Biochemist: An aspartate sits beside a leucine on one strand of this site, a charge next to a greasy surface. The target is an RNA-binding protein from Flavonifractor, possibly a single domain of it, and the binder is a nanobody.

Target: MGCACAQIVRSLAGHDRGGLFCVLDTDGPYLLLCDGKRRKLENPKRKKAVHTAPAGDFQHPVLDQLRTGGNLSNRDIRRALAAFRAEELRRV

Starting binder: QLQLVESGGGLVQAGGSMRLSCAASRNIFLYSMGWHRQAPGKQRELVAKIIFNFPYYADSVKGRFTISRDNTKNTVYLQMNSLKVEDTAVYYCAARQLLSTEYYWGQGTQVTVSS

How do they meet?

Structural biologist: Every structure and binding effect here is computed, not measured. Numbering runs sequentially along each chain, with no antibody scheme. That aspartate, target Asp25, forms a salt bridge with Arg96 in the binder's CDR3 loop, while binder Leu98 and Leu99 cover it and target Leu24. CDR1 reaches target Leu41, Leu66 and Gly69, and CDR2 lies around target Leu32 and Pro44.

Biochemist: In CDR2, Asn53 only grazes target Glu42 and Asn43. What does N53F do?

Structural biologist: Computed binding goes down, so the starting sequence remains the working design. The variant has no reliable placement on the target. Perhaps a large nonpolar ring suits this polar loop poorly.

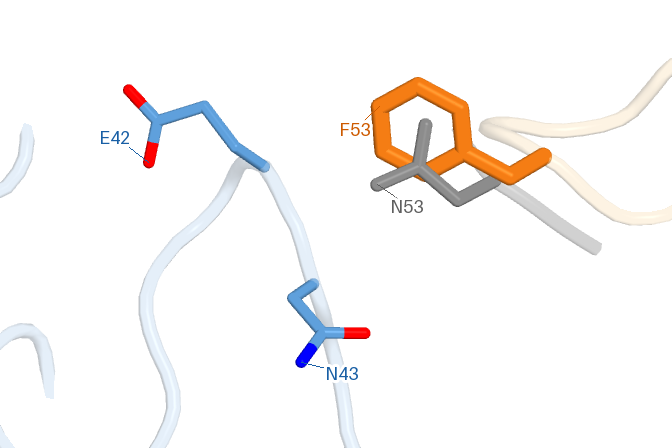
N53F near target Glu42 and Asn43, with the old side chain gray, the new one orange and target residues blue. In every panel, a dashed line is a polar contact in that particular model; the text counts only contacts that most of the models share.

Biochemist: Binder Leu99 touches target Cys3, Leu24, Asp25, Leu66 and Arg67, and its backbone hydrogen-bonds to Asp25. How about L99Y?

Structural biologist: It is predicted to impair binding. The new contacts are uncertain, but tyrosine may be too long and polar for the space leucine fills.

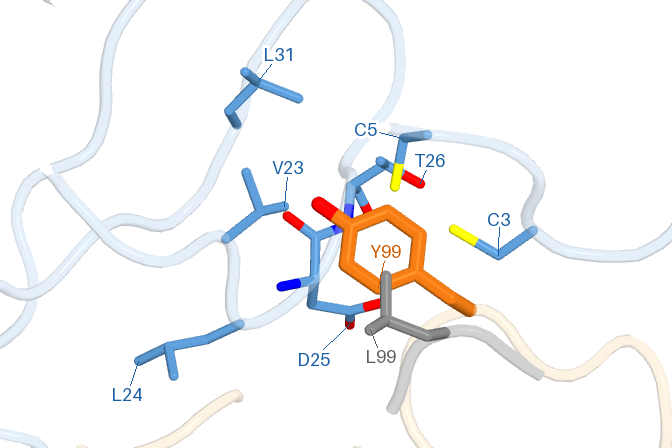
L99Y laid onto the earlier design's pose, with target residues including Cys3, Leu24 and Asp25.

Biochemist: Phe52 in CDR2 rests against target Leu24, Leu41 and Pro44. What happens with F52I?

Structural biologist: The modelled interaction gets much stronger, and this becomes the working design. Ile52 lies against target Glu42 and Pro44, and binder Ile51 gains contact with target Asp27. The smaller, branched side chain probably lets the loop settle more comfortably.

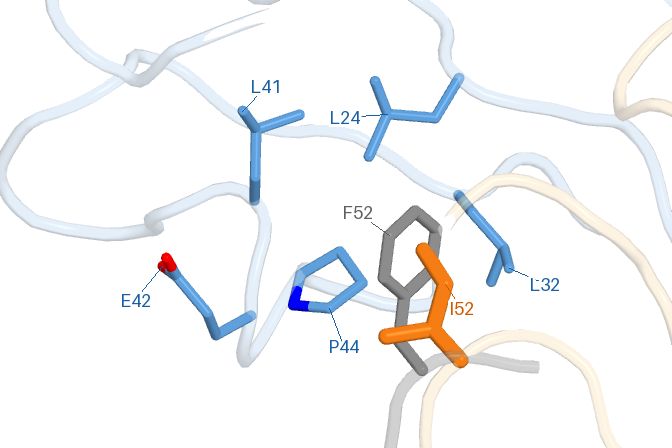
F52I among target Leu24, Leu32, Leu41, Glu42 and Pro44.

Biochemist: Gln97 in CDR3 hydrogen-bonds to the backbone of target Arg67. What about Q97R?

Structural biologist: It is predicted to be tolerated, with essentially no change, and is not carried forward. Arginine keeps that bond and touches target Thr68 and Gly69, while binder Leu99 picks up target Arg67. Either side chain can donate a hydrogen bond to backbone, which may explain the tie.

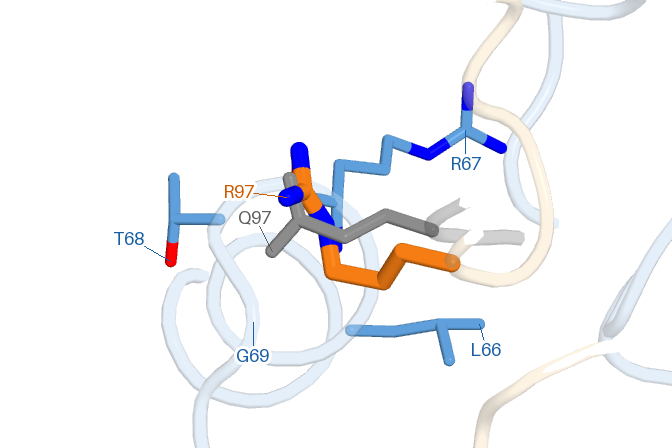
Q97R beside target Leu66, Arg67, Thr68 and Gly69.

Biochemist: In the working design, binder Asn53 hydrogen-bonds to target Asn43. How does N53Q fare?

Structural biologist: That design is predicted to bind more weakly. Glutamine keeps the bond and also leans on Asn43, so the contacts don't explain the loss.

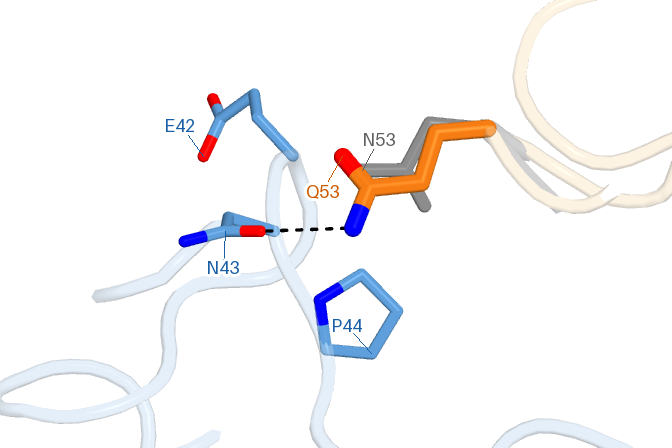
N53Q with target Glu42, Asn43 and Pro44.

Biochemist: Leu98 in CDR3 covers target Leu24 and Asp25. What comes of L98R?

Structural biologist: Computed binding goes down. Arginine touches Asp25 but not Leu24. Binder Leu30 shifts from target Leu66 to Gly69, binder Ser32 hydrogen-bonds to Asp25, and binder Ile52 reaches Leu24. These gains apparently fail to repay the lost leucine-to-leucine packing.

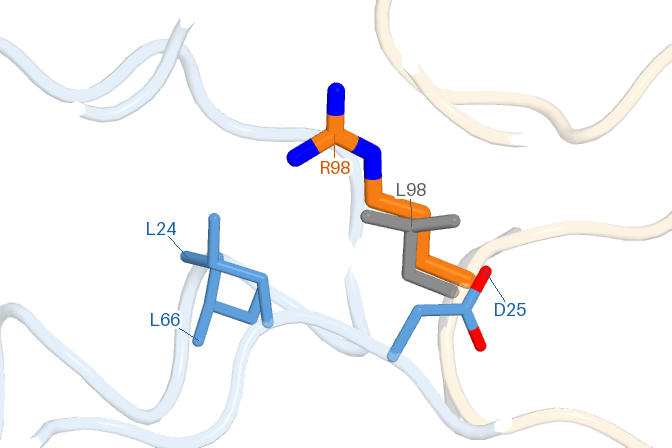
L98R with target Leu24, Asp25 and Leu66.

Biochemist: Tyr31 in CDR1 makes no consistent contact with the target. And Y31K?

Structural biologist: It is predicted to be very damaging. No dependable bound arrangement emerges, and direct contacts offer no explanation. The tyrosine might support the shape of the binder's own loops.

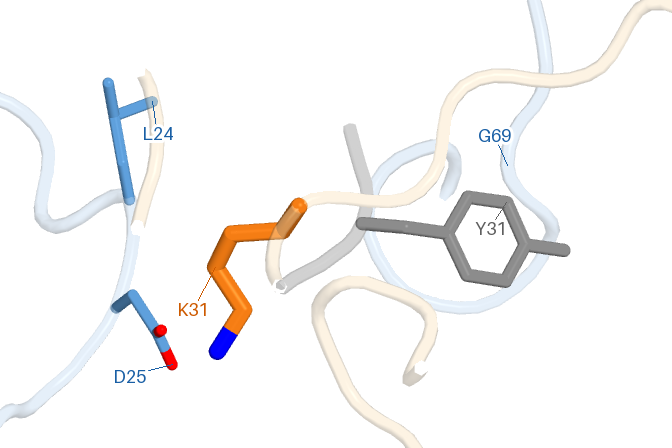
Y31K laid onto the earlier design's pose, with target Leu24, Asp25 and Gly69.

Biochemist: Back at binder Leu98, over target Leu24 and Asp25, what does L98K give?

Structural biologist: The modelled interaction gets much weaker, and the binder's position becomes uncertain. As with arginine, a positive charge near Asp25 seems a poor substitute for leucine's nonpolar surface.

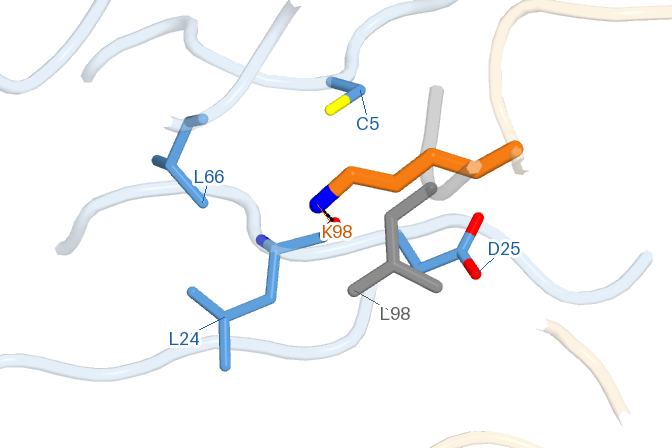
L98K near target Cys5, Leu24, Asp25 and Leu66.

Biochemist: What about N53F now that the binder has Ile52, and its Asn53 bonds to target Asn43?

Structural biologist: Computed binding goes down sharply, with no trustworthy structure to inspect. Phenylalanine cannot make that side-chain bond. Since glutamine also loses ground, asparagine's small size may matter along with its polarity.

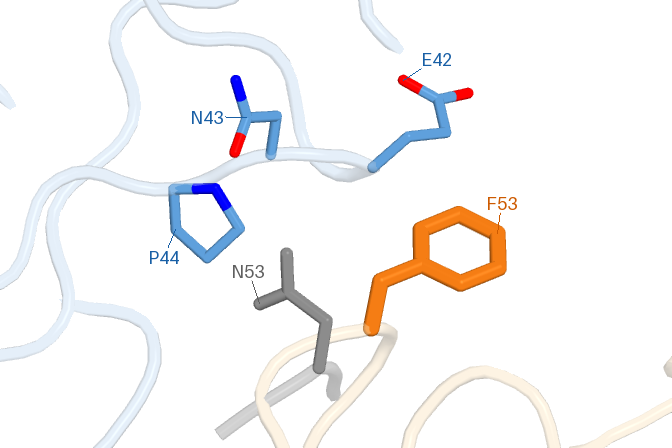
N53F beside target Glu42, Asn43 and Pro44.

Biochemist: Binder Arg96 makes the salt bridge to target Asp25. What is the effect of R96H?

Structural biologist: It is predicted to impair binding severely. The contacts are unresolved, but histidine is shorter and mostly neutral, so it likely cannot sustain the bridge.

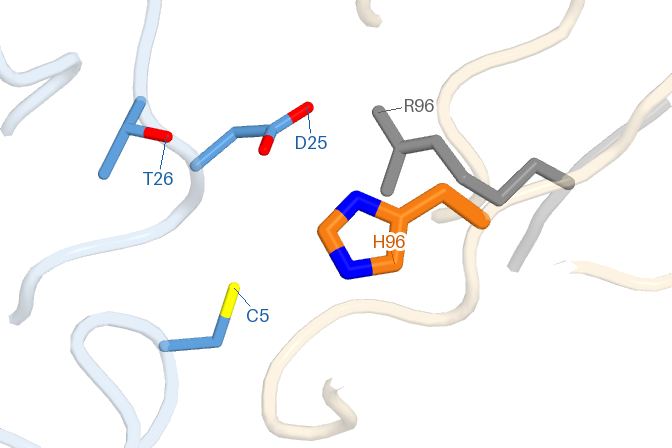
R96H with target Cys5, Asp25 and Thr26.

Biochemist: And L98Y, putting a ring where the binder's leucine meets target Leu24 and Asp25?

Structural biologist: This design is predicted to bind far more weakly and lacks a convincing fit. Arginine, lysine and tyrosine are all longer and more polar than leucine, suggesting that this spot prefers a compact hydrophobic group.

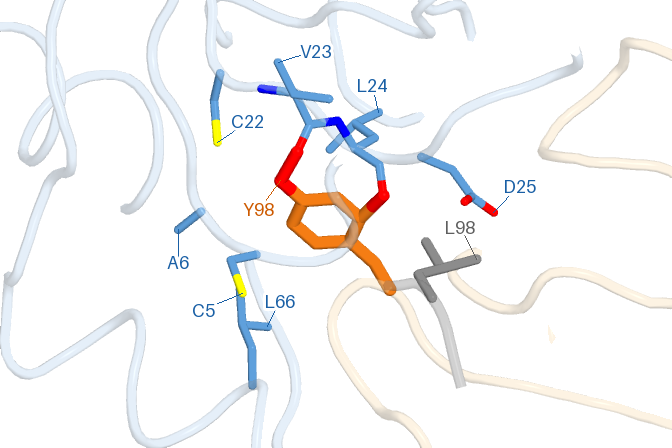
L98Y among target residues including Val23, Leu24, Asp25 and Leu66.

Biochemist: Leu30 in CDR1 touches target Leu66. What does L30F do?

Structural biologist: Computed binding goes up, and the edit joins F52I in the working design. Phe30 keeps Leu66 and adds target Leu41, Asn71 and Leu72. Binder Gln97 gains a hydrogen bond to the Leu66 backbone, and binder Leu99 contacts target Arg67. The broad ring probably spans a hydrophobic patch that leucine only partly covers.

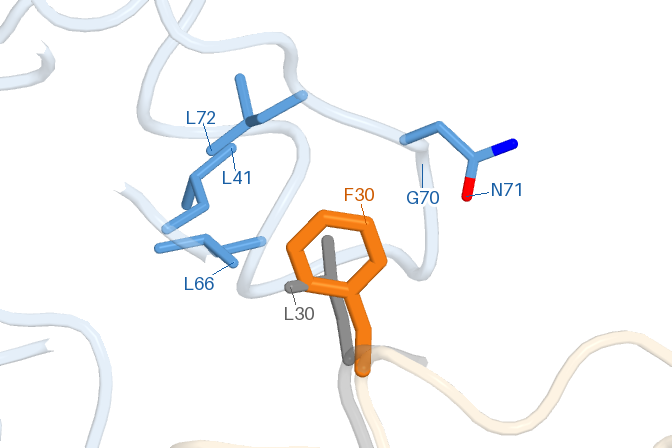
L30F with target Leu41, Leu66, Gly70, Asn71 and Leu72.

Biochemist: Phe54 in CDR2 lies against target Leu32, Pro44 and Arg46. How does F54A turn out?

Structural biologist: The modelled interaction gets weaker. Alanine makes no lasting contact, and binder Leu99 loses target Arg67. Binder Tyr56 now touches and hydrogen-bonds to Arg46, and binder Asn53 bonds to the backbone of target Glu42, but these seem not to replace the surface the ring buries.

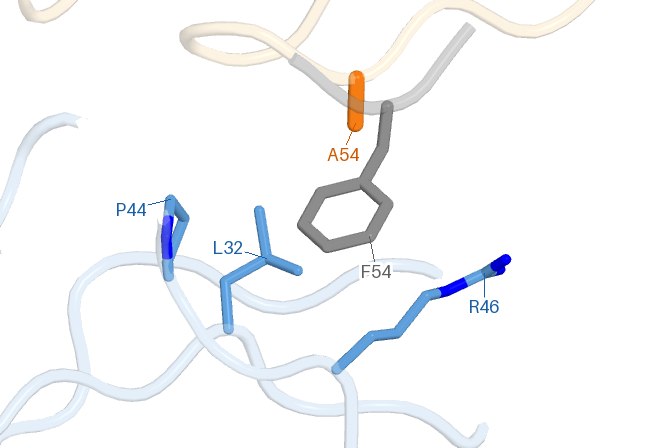
F54A facing target Leu32, Pro44 and Arg46.

Biochemist: Binder Phe30 reaches target Leu41, Leu66, Asn71 and Leu72. What about F30I?

Structural biologist: The edit is predicted to be highly damaging, leaving the complex poorly defined. Isoleucine, like leucine, presumably lacks the ring's reach, and its branching near the backbone may fit awkwardly here.

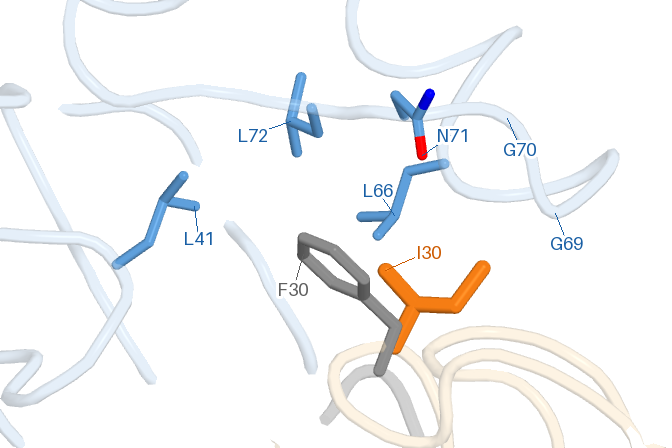
F30I near target residues including Leu41, Leu66, Asn71 and Leu72.

Biochemist: What happens with R96Y, at the binder arginine paired with target Asp25?

Structural biologist: Computed binding goes down steeply, and the binder cannot be placed with confidence. Tyrosine and histidine can both form hydrogen bonds, so their shared result points to a need for arginine's charge or flexible reach.

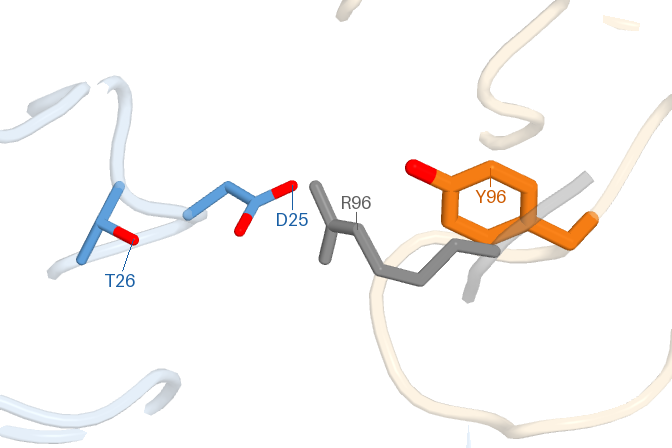
R96Y beside target Asp25 and Thr26.

Biochemist: Binder Leu99 sits among target Cys3, Leu24, Asp25, Leu66 and Arg67, its backbone bonded to Cys3 and Asp25. What does L99H do?

Structural biologist: It is predicted to impair binding greatly. Histidine hydrogen-bonds to the backbone of target Val23 and Leu24, still touches Leu24 and Leu66, and keeps the Asp25 bond, but loses Cys3 and Arg67. Binder Ile51 also loses contact with Asp25, and binder Gln97 its bond to Leu66. Taken with tyrosine, this suggests that polar rings suit this largely nonpolar niche poorly.

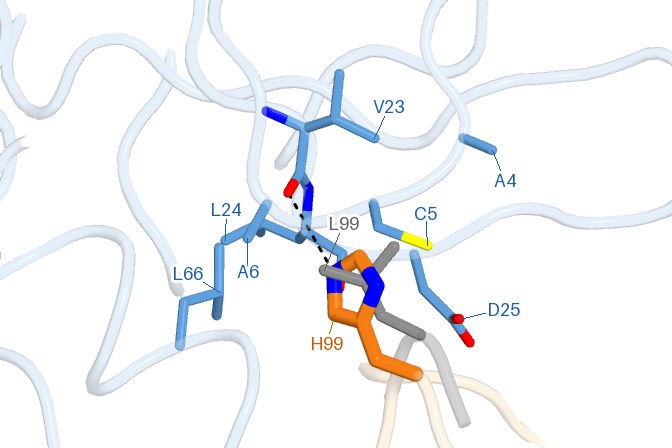
L99H with target residues including Val23, Leu24, Asp25 and Leu66.

Biochemist: Which design comes out best overall?

Structural biologist: The one carrying L30F+F52I. It is predicted to bind much more tightly than the start, though confidence in its modelled interface is only moderate.

Its sequence: QLQLVESGGGLVQAGGSMRLSCAASRNIFFYSMGWHRQAPGKQRELVAKIIINFPYYADSVKGRFTISRDNTKNTVYLQMNSLKVEDTAVYYCAARQLLSTEYYWGQGTQVTVSS

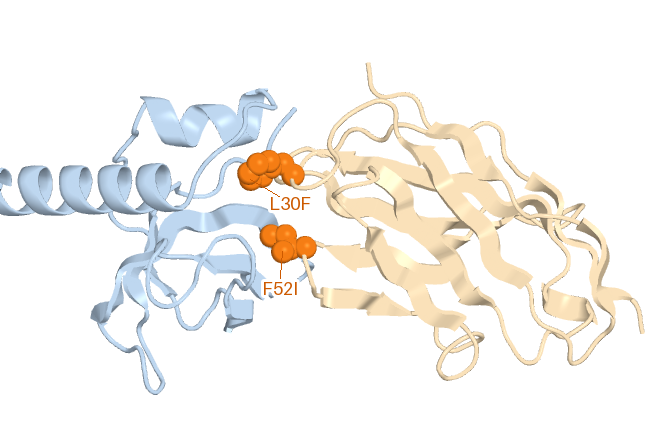
The whole final complex, with the target pale blue, the binder pale orange and the L30F+F52I side chains as orange spheres.

Biochemist: So what does this target want from a binder?

Structural biologist: The predictions favor well-fitted hydrophobic side chains around a salt bridge. In CDR3, that means Arg96 paired with target Asp25, and leucines at 98 and 99 over target Leu24. Position 97 accepts glutamine or arginine as a donor to the target backbone. In CDR1, they favor Phe30 across target Leu41, Leu66 and Leu72. In CDR2, they favor compact Ile52 at target Pro44, small polar Asn53 at target Asn43, and the Phe54 ring against target Leu32, Pro44 and Arg46. Binder Lys49 forms another salt bridge, to target Asp27, though no edit tests it.

On the binder, the predictions argue against neutral rings at 96, charged or polar replacements for the two CDR3 leucines, larger residues at 53, and removing the rings at 30 or 54. They also favor keeping Tyr31, even though it has no regular contact with the target.